# Side-chain changes in a nanobody against a Campylobacter 4'-phosphopantetheinyl transferase

Target, a 4'-phosphopantetheinyl transferase family protein from Campylobacter: MIKYHFITQLSHSNNHAILAISTKFIGVDLELIKNRNFDIHMEYCFSNHQIFRVENLDNKLIEFYKIWTLKEAQIKLLNLGFYAIEKVGDEDLMNYSDIIESDDMKFIYTAVTF

Starting binder, a nanobody (VHH): QWQLVESGGGLVQAGGSLRLSCTASGFTRRIPIMGWYRQTAGNEREWVAFILIDGYEMYADSVKGRFTISRDNAKNTVYLQMNSLKPEDTAVYYCATAVRRSSTTRDFIEYWGQGTPVTVSS

The predicted pose of the binder on its target:
């Protein structure tokens, strides 16, 4: 009998959830996309390169949440503390992000693996 | 010079609630990130919740919907309201802050309290 081993990771937000099933260690994050002032996040949680990306791309809101969910997914994957929030969020690891709409809300999810 | 003073831990039955608080003093800069870790015997510390100076909250998935973090910037105090407690929430809870190393760097230094024990009996 052949047994398969899978790792599962769950993230949830606003009565919605994403479940990742993988043969590799994986980090996932799901966030509701909300229009808000990001100055504090950018000042304290983003590197200069990440700030430049947000400010110089067409959809600043989407780029912000893409980087933010990548940060959260990487923290989960690497079992890091919140001190690392500024040091993560680059595309050094395999990653995937996409936007989903449900119940008139927009969500973004990001998955990261080695 | 700096100090993190935690309170609110103790023994509680499963399904009960506790409210932790932590007051920061002696920091010369604004404290952009405050939050909580927990550690069970024989395990690594795990991140529980943190809150930014503008009130943005983040939670570990294991506590989402049961725990609420908040902060009072005037008092440099962070709170963790823990509801619907489970035996697996039993741990030492550590207050933590993250503050920039200097005014010219984006690196953080993390500061930790002594921890406050929380026991959830079944």

Residues are numbered sequentially along each chain, not by an antibody scheme. All structures and binding outcomes described here were computed, and none was measured experimentally.

The site consisted of target helices and their neighboring loops and strands. From the binder's second binding loop, CDR2, Leu52, Ile53, Asp54 and Tyr56 lay around target Ile40 and His41, while Met58 reached target Trp68 and Glu72. Binder Ile33, Trp47 and Phe50 gathered around target Phe82. Binder Pro32 in CDR1, along with Arg100 and Phe108 in CDR3, rested against target Tyr44. The nanobody framework added polar contacts, including a salt bridge from its Asp61 to target Lys76.

Each variant was made from, and compared with, the best design so far, called the parent sequence.

1. Changing binder Tyr56 to Arg in CDR2 was predicted to diminish binding greatly. The tyrosine had lain against target Arg36, His41 and Trp68 and formed a hydrogen bond with Trp68. The variant could not be placed reliably on the target, so its contacts were unknown. Replacing an aromatic ring with a positive charge beside target Arg36 may have cost packing and added repulsion.

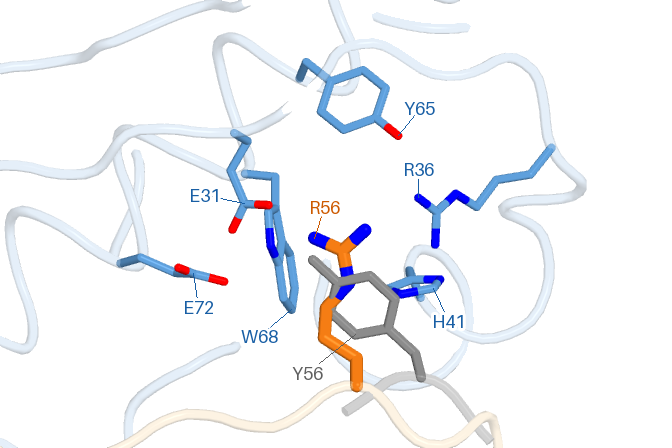
Binder Tyr56 (gray) changed to Arg (orange), with target residues in blue, including Arg36, His41 and Trp68. Dashes in these pictures mark polar contacts in a single prediction; the text counts only contacts that most of the models share.

2. Binder Leu52 to Phe, also in CDR2, was disfavored by the calculation. Leucine had touched target His41 and Cys45. The larger ring kept both and also reached target Trp68 and Phe82, while binder Arg106 lost its packing against target Glu86. Touching more residues need not mean fitting better, and the ring may have crowded a space that suited leucine.

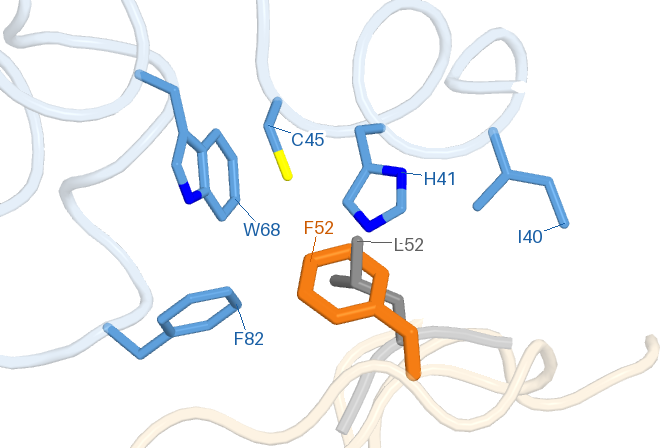
Binder Leu52 to Phe, shown with target His41, Cys45, Trp68 and Phe82.

3. With binder Met58 to Ser in CDR2, computed binding went up. Methionine had rested against target Trp68 and Glu72, whereas serine gave up that packing and made a hydrogen bond to Glu72. A small hydroxyl was plausibly a better neighbor for the charged carboxylate than a long, nonpolar side chain. Ser58 was carried forward in the parent sequence.

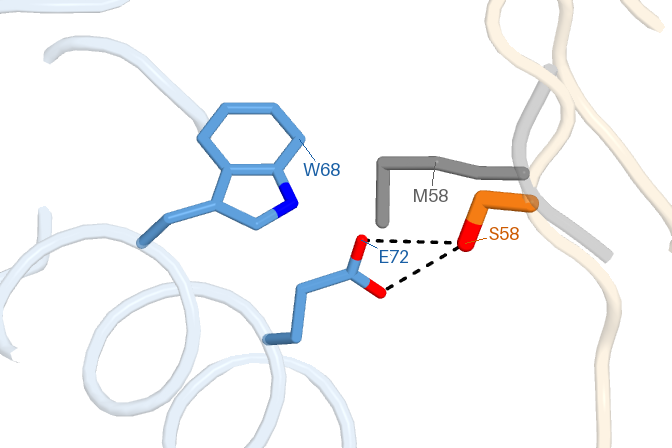
Binder Met58 to Ser, beside target Trp68 and Glu72.

4. Binder Tyr56 to Phe was computed to be unfavorable. In the new parent sequence, the tyrosine formed hydrogen bonds with both target Glu31 and Trp68. Phenylalanine preserved the packing against target Arg36, His41 and Trp68 but made neither bond. Because the two side chains differ only by a hydroxyl, the comparison suggested that this group made a contribution of its own.

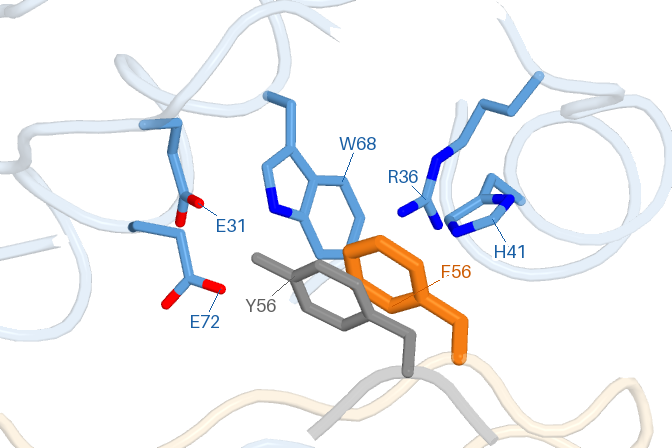
Binder Tyr56 to Phe, among target Glu31, Arg36, His41 and Trp68.

5. Computed binding went down sharply when binder Tyr56 was changed to Asn. The shorter side chain made a hydrogen bond to target Arg36 and still touched His41, but no longer engaged Glu31 or Trp68. Elsewhere, binder Arg106 gained a salt bridge with target Glu86. These new polar contacts apparently could not replace the reach and broad surface of the tyrosine.

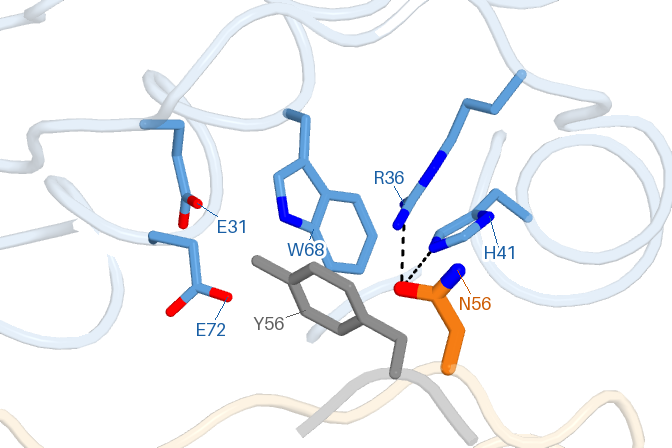
Binder Tyr56 to Asn, with target Glu31, Arg36, His41 and Trp68.

6. Binder Ser58 to Gly was strongly disfavored by the calculation. The hydrogen bond to target Glu72 disappeared, and glycine made no lasting contact with the target. This suggested that serine had done more than remove methionine's bulk, although glycine may also have loosened the backbone.

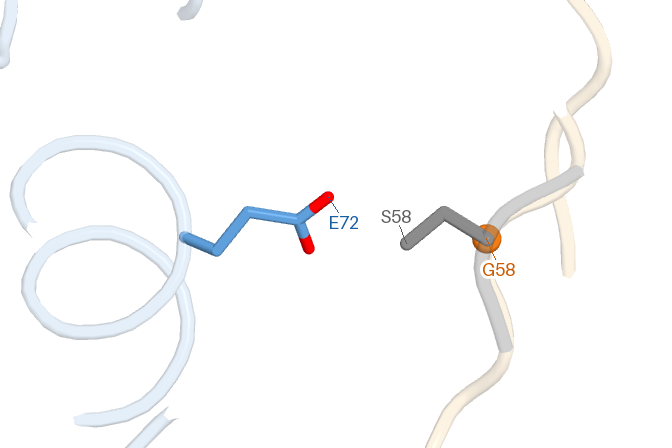
Binder Ser58 to Gly, shown with target Glu72.

7. In CDR1, binder Pro32 to Glu was predicted to diminish binding by a wide margin. Proline had sat against target Tyr44, and the variant gave no dependable model of the complex from which to read new contacts. A flexible, charged side chain may have been a poor substitute for a rigid ring that both shapes a loop and offers a nonpolar face to an aromatic partner.

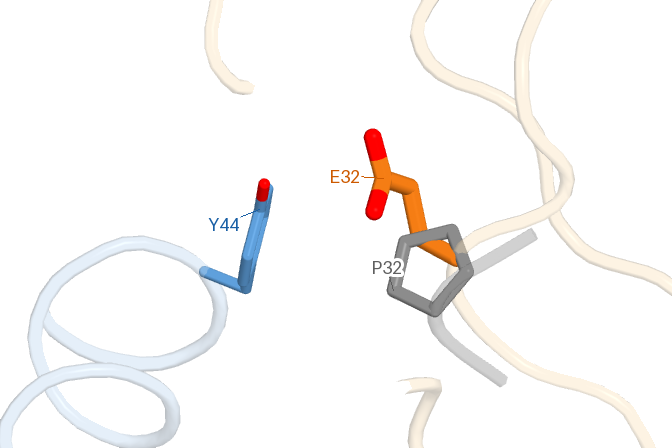
Binder Pro32 to Glu, shown with target Tyr44.

8. Binder Ile53 to Leu in CDR2 was predicted to boost binding. Both side chains leaned on target Ile40, so the contacts alone did not explain the gain. Leucine has the same size but branches farther from the backbone, which may have eased its fit against this nonpolar residue. Leu53 joined Ser58 in the parent sequence.

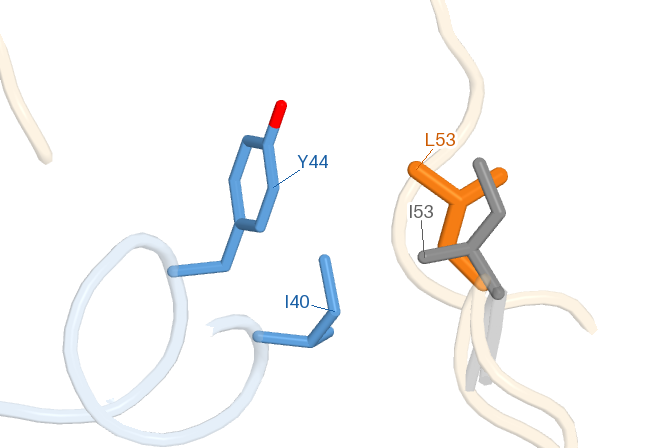
Binder Ile53 to Leu, near target Ile40 and Tyr44.

9. Binder Tyr56 to Phe, now made alongside Leu53, was again disfavored by the calculation. The ring still met target Arg36, His41 and Trp68, and the hydrogen bonds to target Glu31 and Trp68 were again lost. The same result in a second background strengthened the case for the hydroxyl.

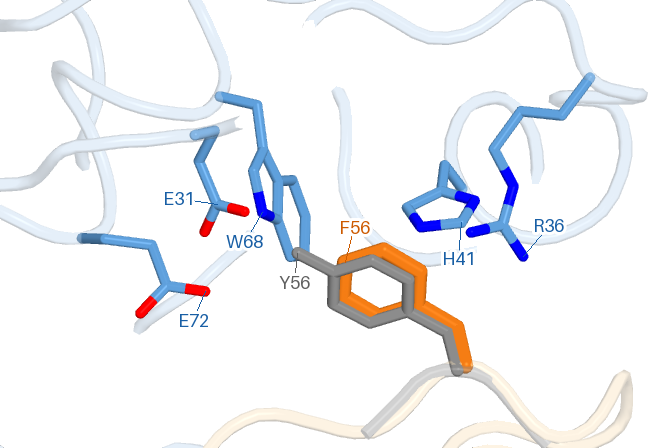
Binder Tyr56 to Phe, with target Glu31, Arg36, His41, Trp68 and Glu72.

10. Binder Phe50 to Arg in CDR2 left computed binding essentially unchanged. Phenylalanine had contacted target Trp68 and Phe82. Arginine kept Phe82, lost Trp68 and formed a salt bridge with target Glu72, while binder Glu110 also came against Phe82. The long hydrocarbon stem of arginine may have stood in for part of the ring, with gains and losses roughly balancing. The parent sequence kept Phe50.

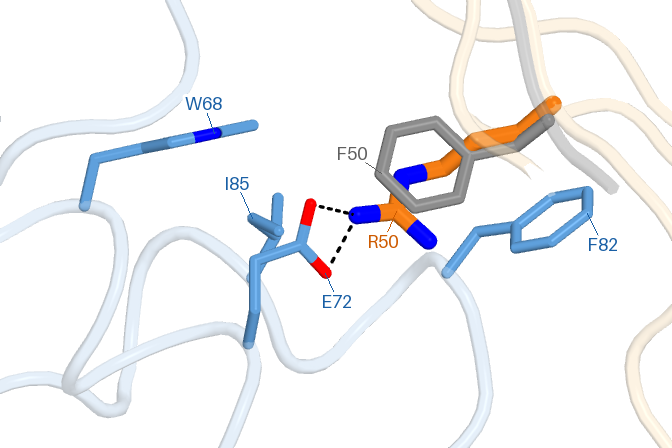
Binder Phe50 to Arg, among target Trp68, Glu72, Phe82 and Ile85.

11. Computed binding went down when binder Ser58 to Gly was repeated with Leu53 present. Glycine again lost the bond to target Glu72 and found no stable partner. This time binder Tyr56 gained a hydrogen bond to Glu72, and binder Leu53 and Arg100 gained packing against target Tyr44 and Glu43, respectively. However, binder Phe50 lost contact with target Trp68, as did binder Tyr56 with target Arg36. The rearrangement may have softened the loss relative to variant 6, but it did not make up for the serine.

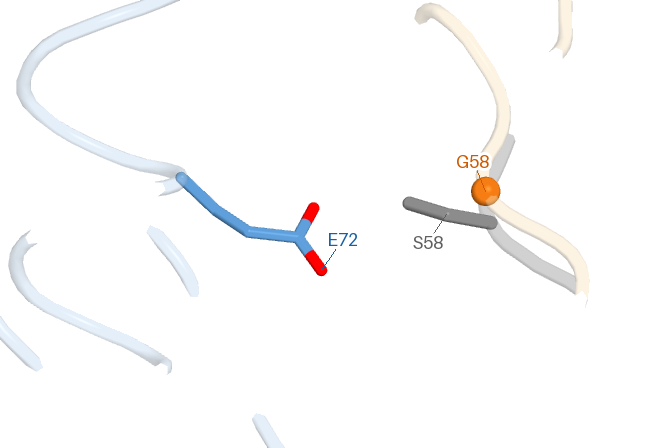
Binder Ser58 to Gly, opposite target Glu72.

12. Binder Asp54 to Ser in CDR2 was computed to be highly unfavorable. Both residues touched target Ile40, and the contacts offered no explanation for so large a drop. The aspartate may have supported the shape of the loop, or its negative charge may have suited the neighborhood of target Arg36.

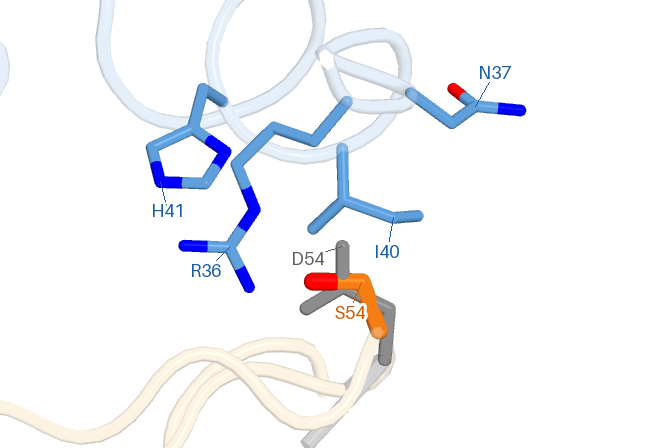
Binder Asp54 to Ser, near target Arg36, Asn37, Ile40 and His41.

13. Changing binder Ser58 to Asn was predicted to diminish binding. Asparagine retained a hydrogen bond to target Glu72, and binder Leu53 gained contact with target Tyr44, so no lost contact accounted for the result. Taken with methionine and glycine, it suggested that this position needed both a hydrogen bond and the compact geometry of serine.

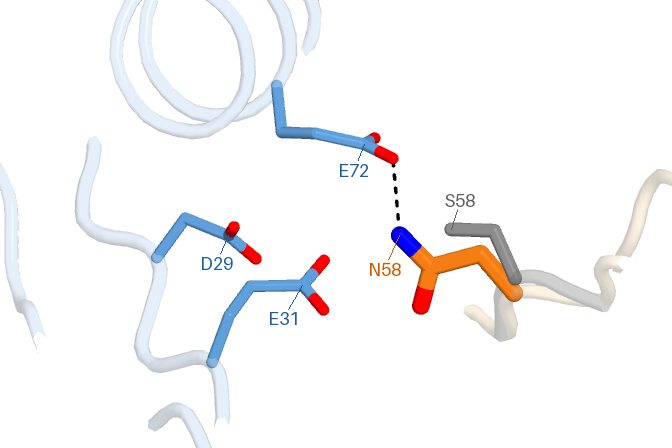
Binder Ser58 to Asn, with target Asp29, Glu31 and Glu72.

14. The calculation strongly disfavored binder Phe50 to Asn. Asparagine still touched target Phe82 but lost Trp68, while binder Arg106 gained a salt bridge with target Glu86. Arginine at position 50 had also lost Trp68 without a net penalty, so that loss was unlikely to be the whole cause. More plausibly, a short polar amide offered too little nonpolar surface beside target Phe82.

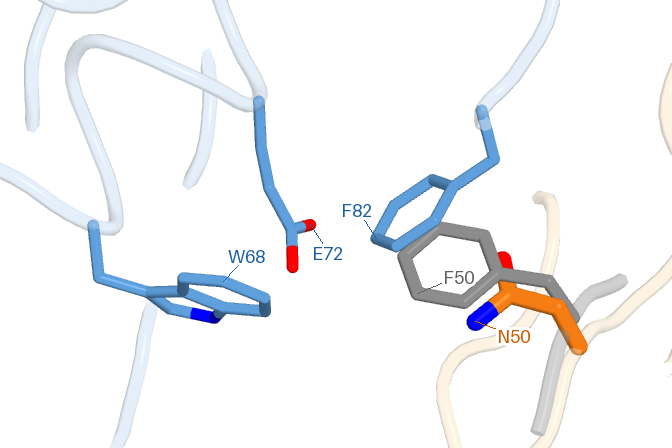
Binder Phe50 to Asn, beside target Trp68, Glu72 and Phe82.

15. In CDR3, binder Phe108 to Leu was computed to be favorable. In the parent sequence, phenylalanine had contacted target Tyr44 and Tyr83, whereas leucine touched only Tyr83. The loss of a contact did not itself explain the gain, though a smaller nonpolar side chain may have settled more easily beside these aromatic rings. Leu108 was carried forward with Leu53 and Ser58.

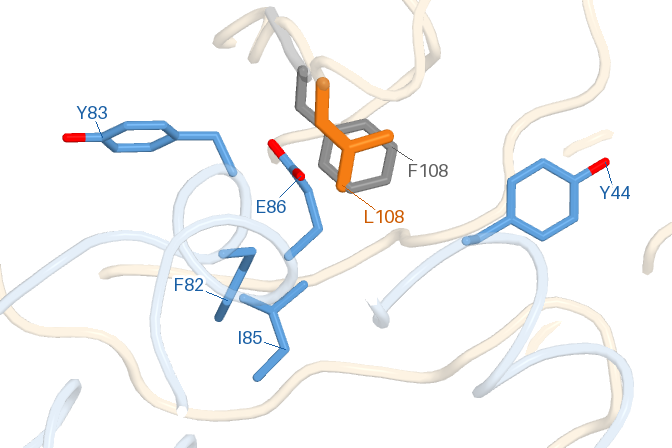
Binder Phe108 to Leu, among target Tyr44, Phe82, Tyr83, Ile85 and Glu86.

16. With binder Asp54 to Lys, computed binding went down steeply. Lysine kept the contact with target Ile40 and added a salt bridge to target Asp39, but binder Arg100 lost its salt bridge with target Glu43. Since neutral serine had also fared badly here, the simplest inference was that the aspartate supplied a charge or a loop shape that a new ion pair could not replace.

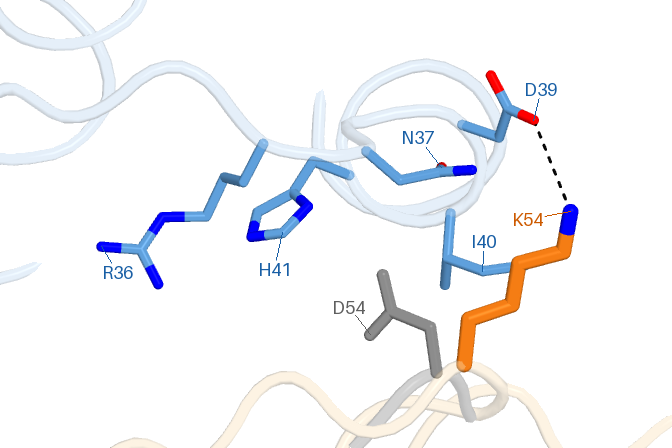
Binder Asp54 to Lys, near target Arg36, Asp39 and Ile40.

17. Binder Phe50 to Leu made no appreciable difference to computed binding. Leucine stayed against target Phe82 and lost Trp68, while binder Glu110 gained contact with Phe82, as it had in the arginine variant. This fitted the idea that position 50 needed enough hydrocarbon surface, whether aromatic or not. The change was not carried forward.

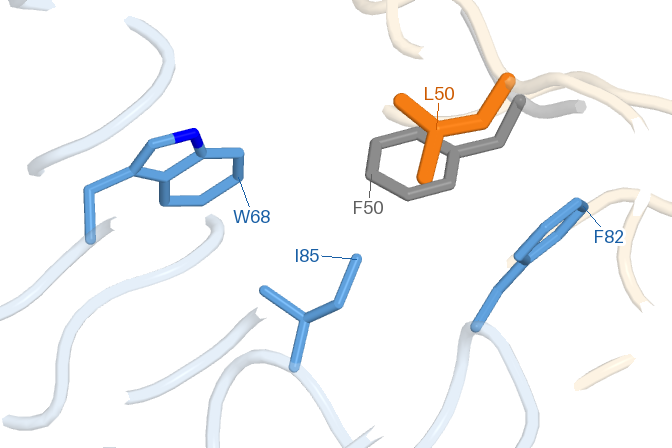
Binder Phe50 to Leu, with target Trp68, Phe82 and Ile85.

The best design overall was variant 15, which combined Met58 to Ser, Ile53 to Leu and Phe108 to Leu. Its predicted binding was far better than that of the starting nanobody, and its interface was modelled with confidence.

Final binder sequence: QWQLVESGGGLVQAGGSLRLSCTASGFTRRIPIMGWYRQTAGNEREWVAFILLDGYESYADSVKGRFTISRDNAKNTVYLQMNSLKPEDTAVYYCATAVRRSSTTRDLIEYWGQGTPVTVSS

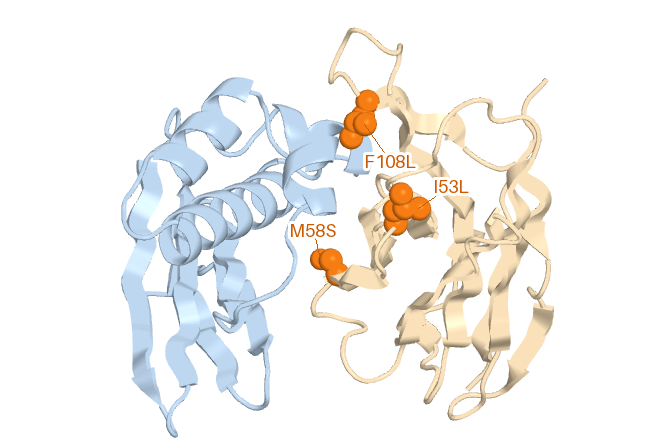
The whole final complex, with the target in pale blue, the binder in pale orange and the changed side chains Leu53, Ser58 and Leu108 as orange spheres.

The predictions favored a binder whose CDR2 placed its polar groups precisely. They preferred tyrosine at binder position 56, with its ring against target Arg36, His41 and Trp68 and hydrogen bonds to Glu31 and Trp68. They also preferred serine at 58, as a small partner for target Glu72, and aspartate at 54, for reasons the contacts left unclear.

For packing, the predictions favored leucine at binder positions 52 and 53, around target Ile40, His41 and Cys45, and at 108 against target Tyr83. Binder Pro32 suited target Tyr44, while position 50 accepted Phe, Leu or Arg against target Phe82. Binder Ile33, Tyr37 and Trp47 also surrounded Phe82, binder Asp61 and Lys64 engaged target His12, and binder Arg100 and Arg106 bonded to the target backbone around Glu43. None of these last seven was varied, so their preferences remained untested.

The predictions argued against removing the ring or hydroxyl of binder Tyr56, replacing Asp54, putting glutamate at 32 or a short amide at 50, enlarging Leu52 to an aromatic ring, and either enlarging or removing the side chain of Ser58. At this site, a well-fitting side chain appeared to count for more than an extra contact or a new salt bridge.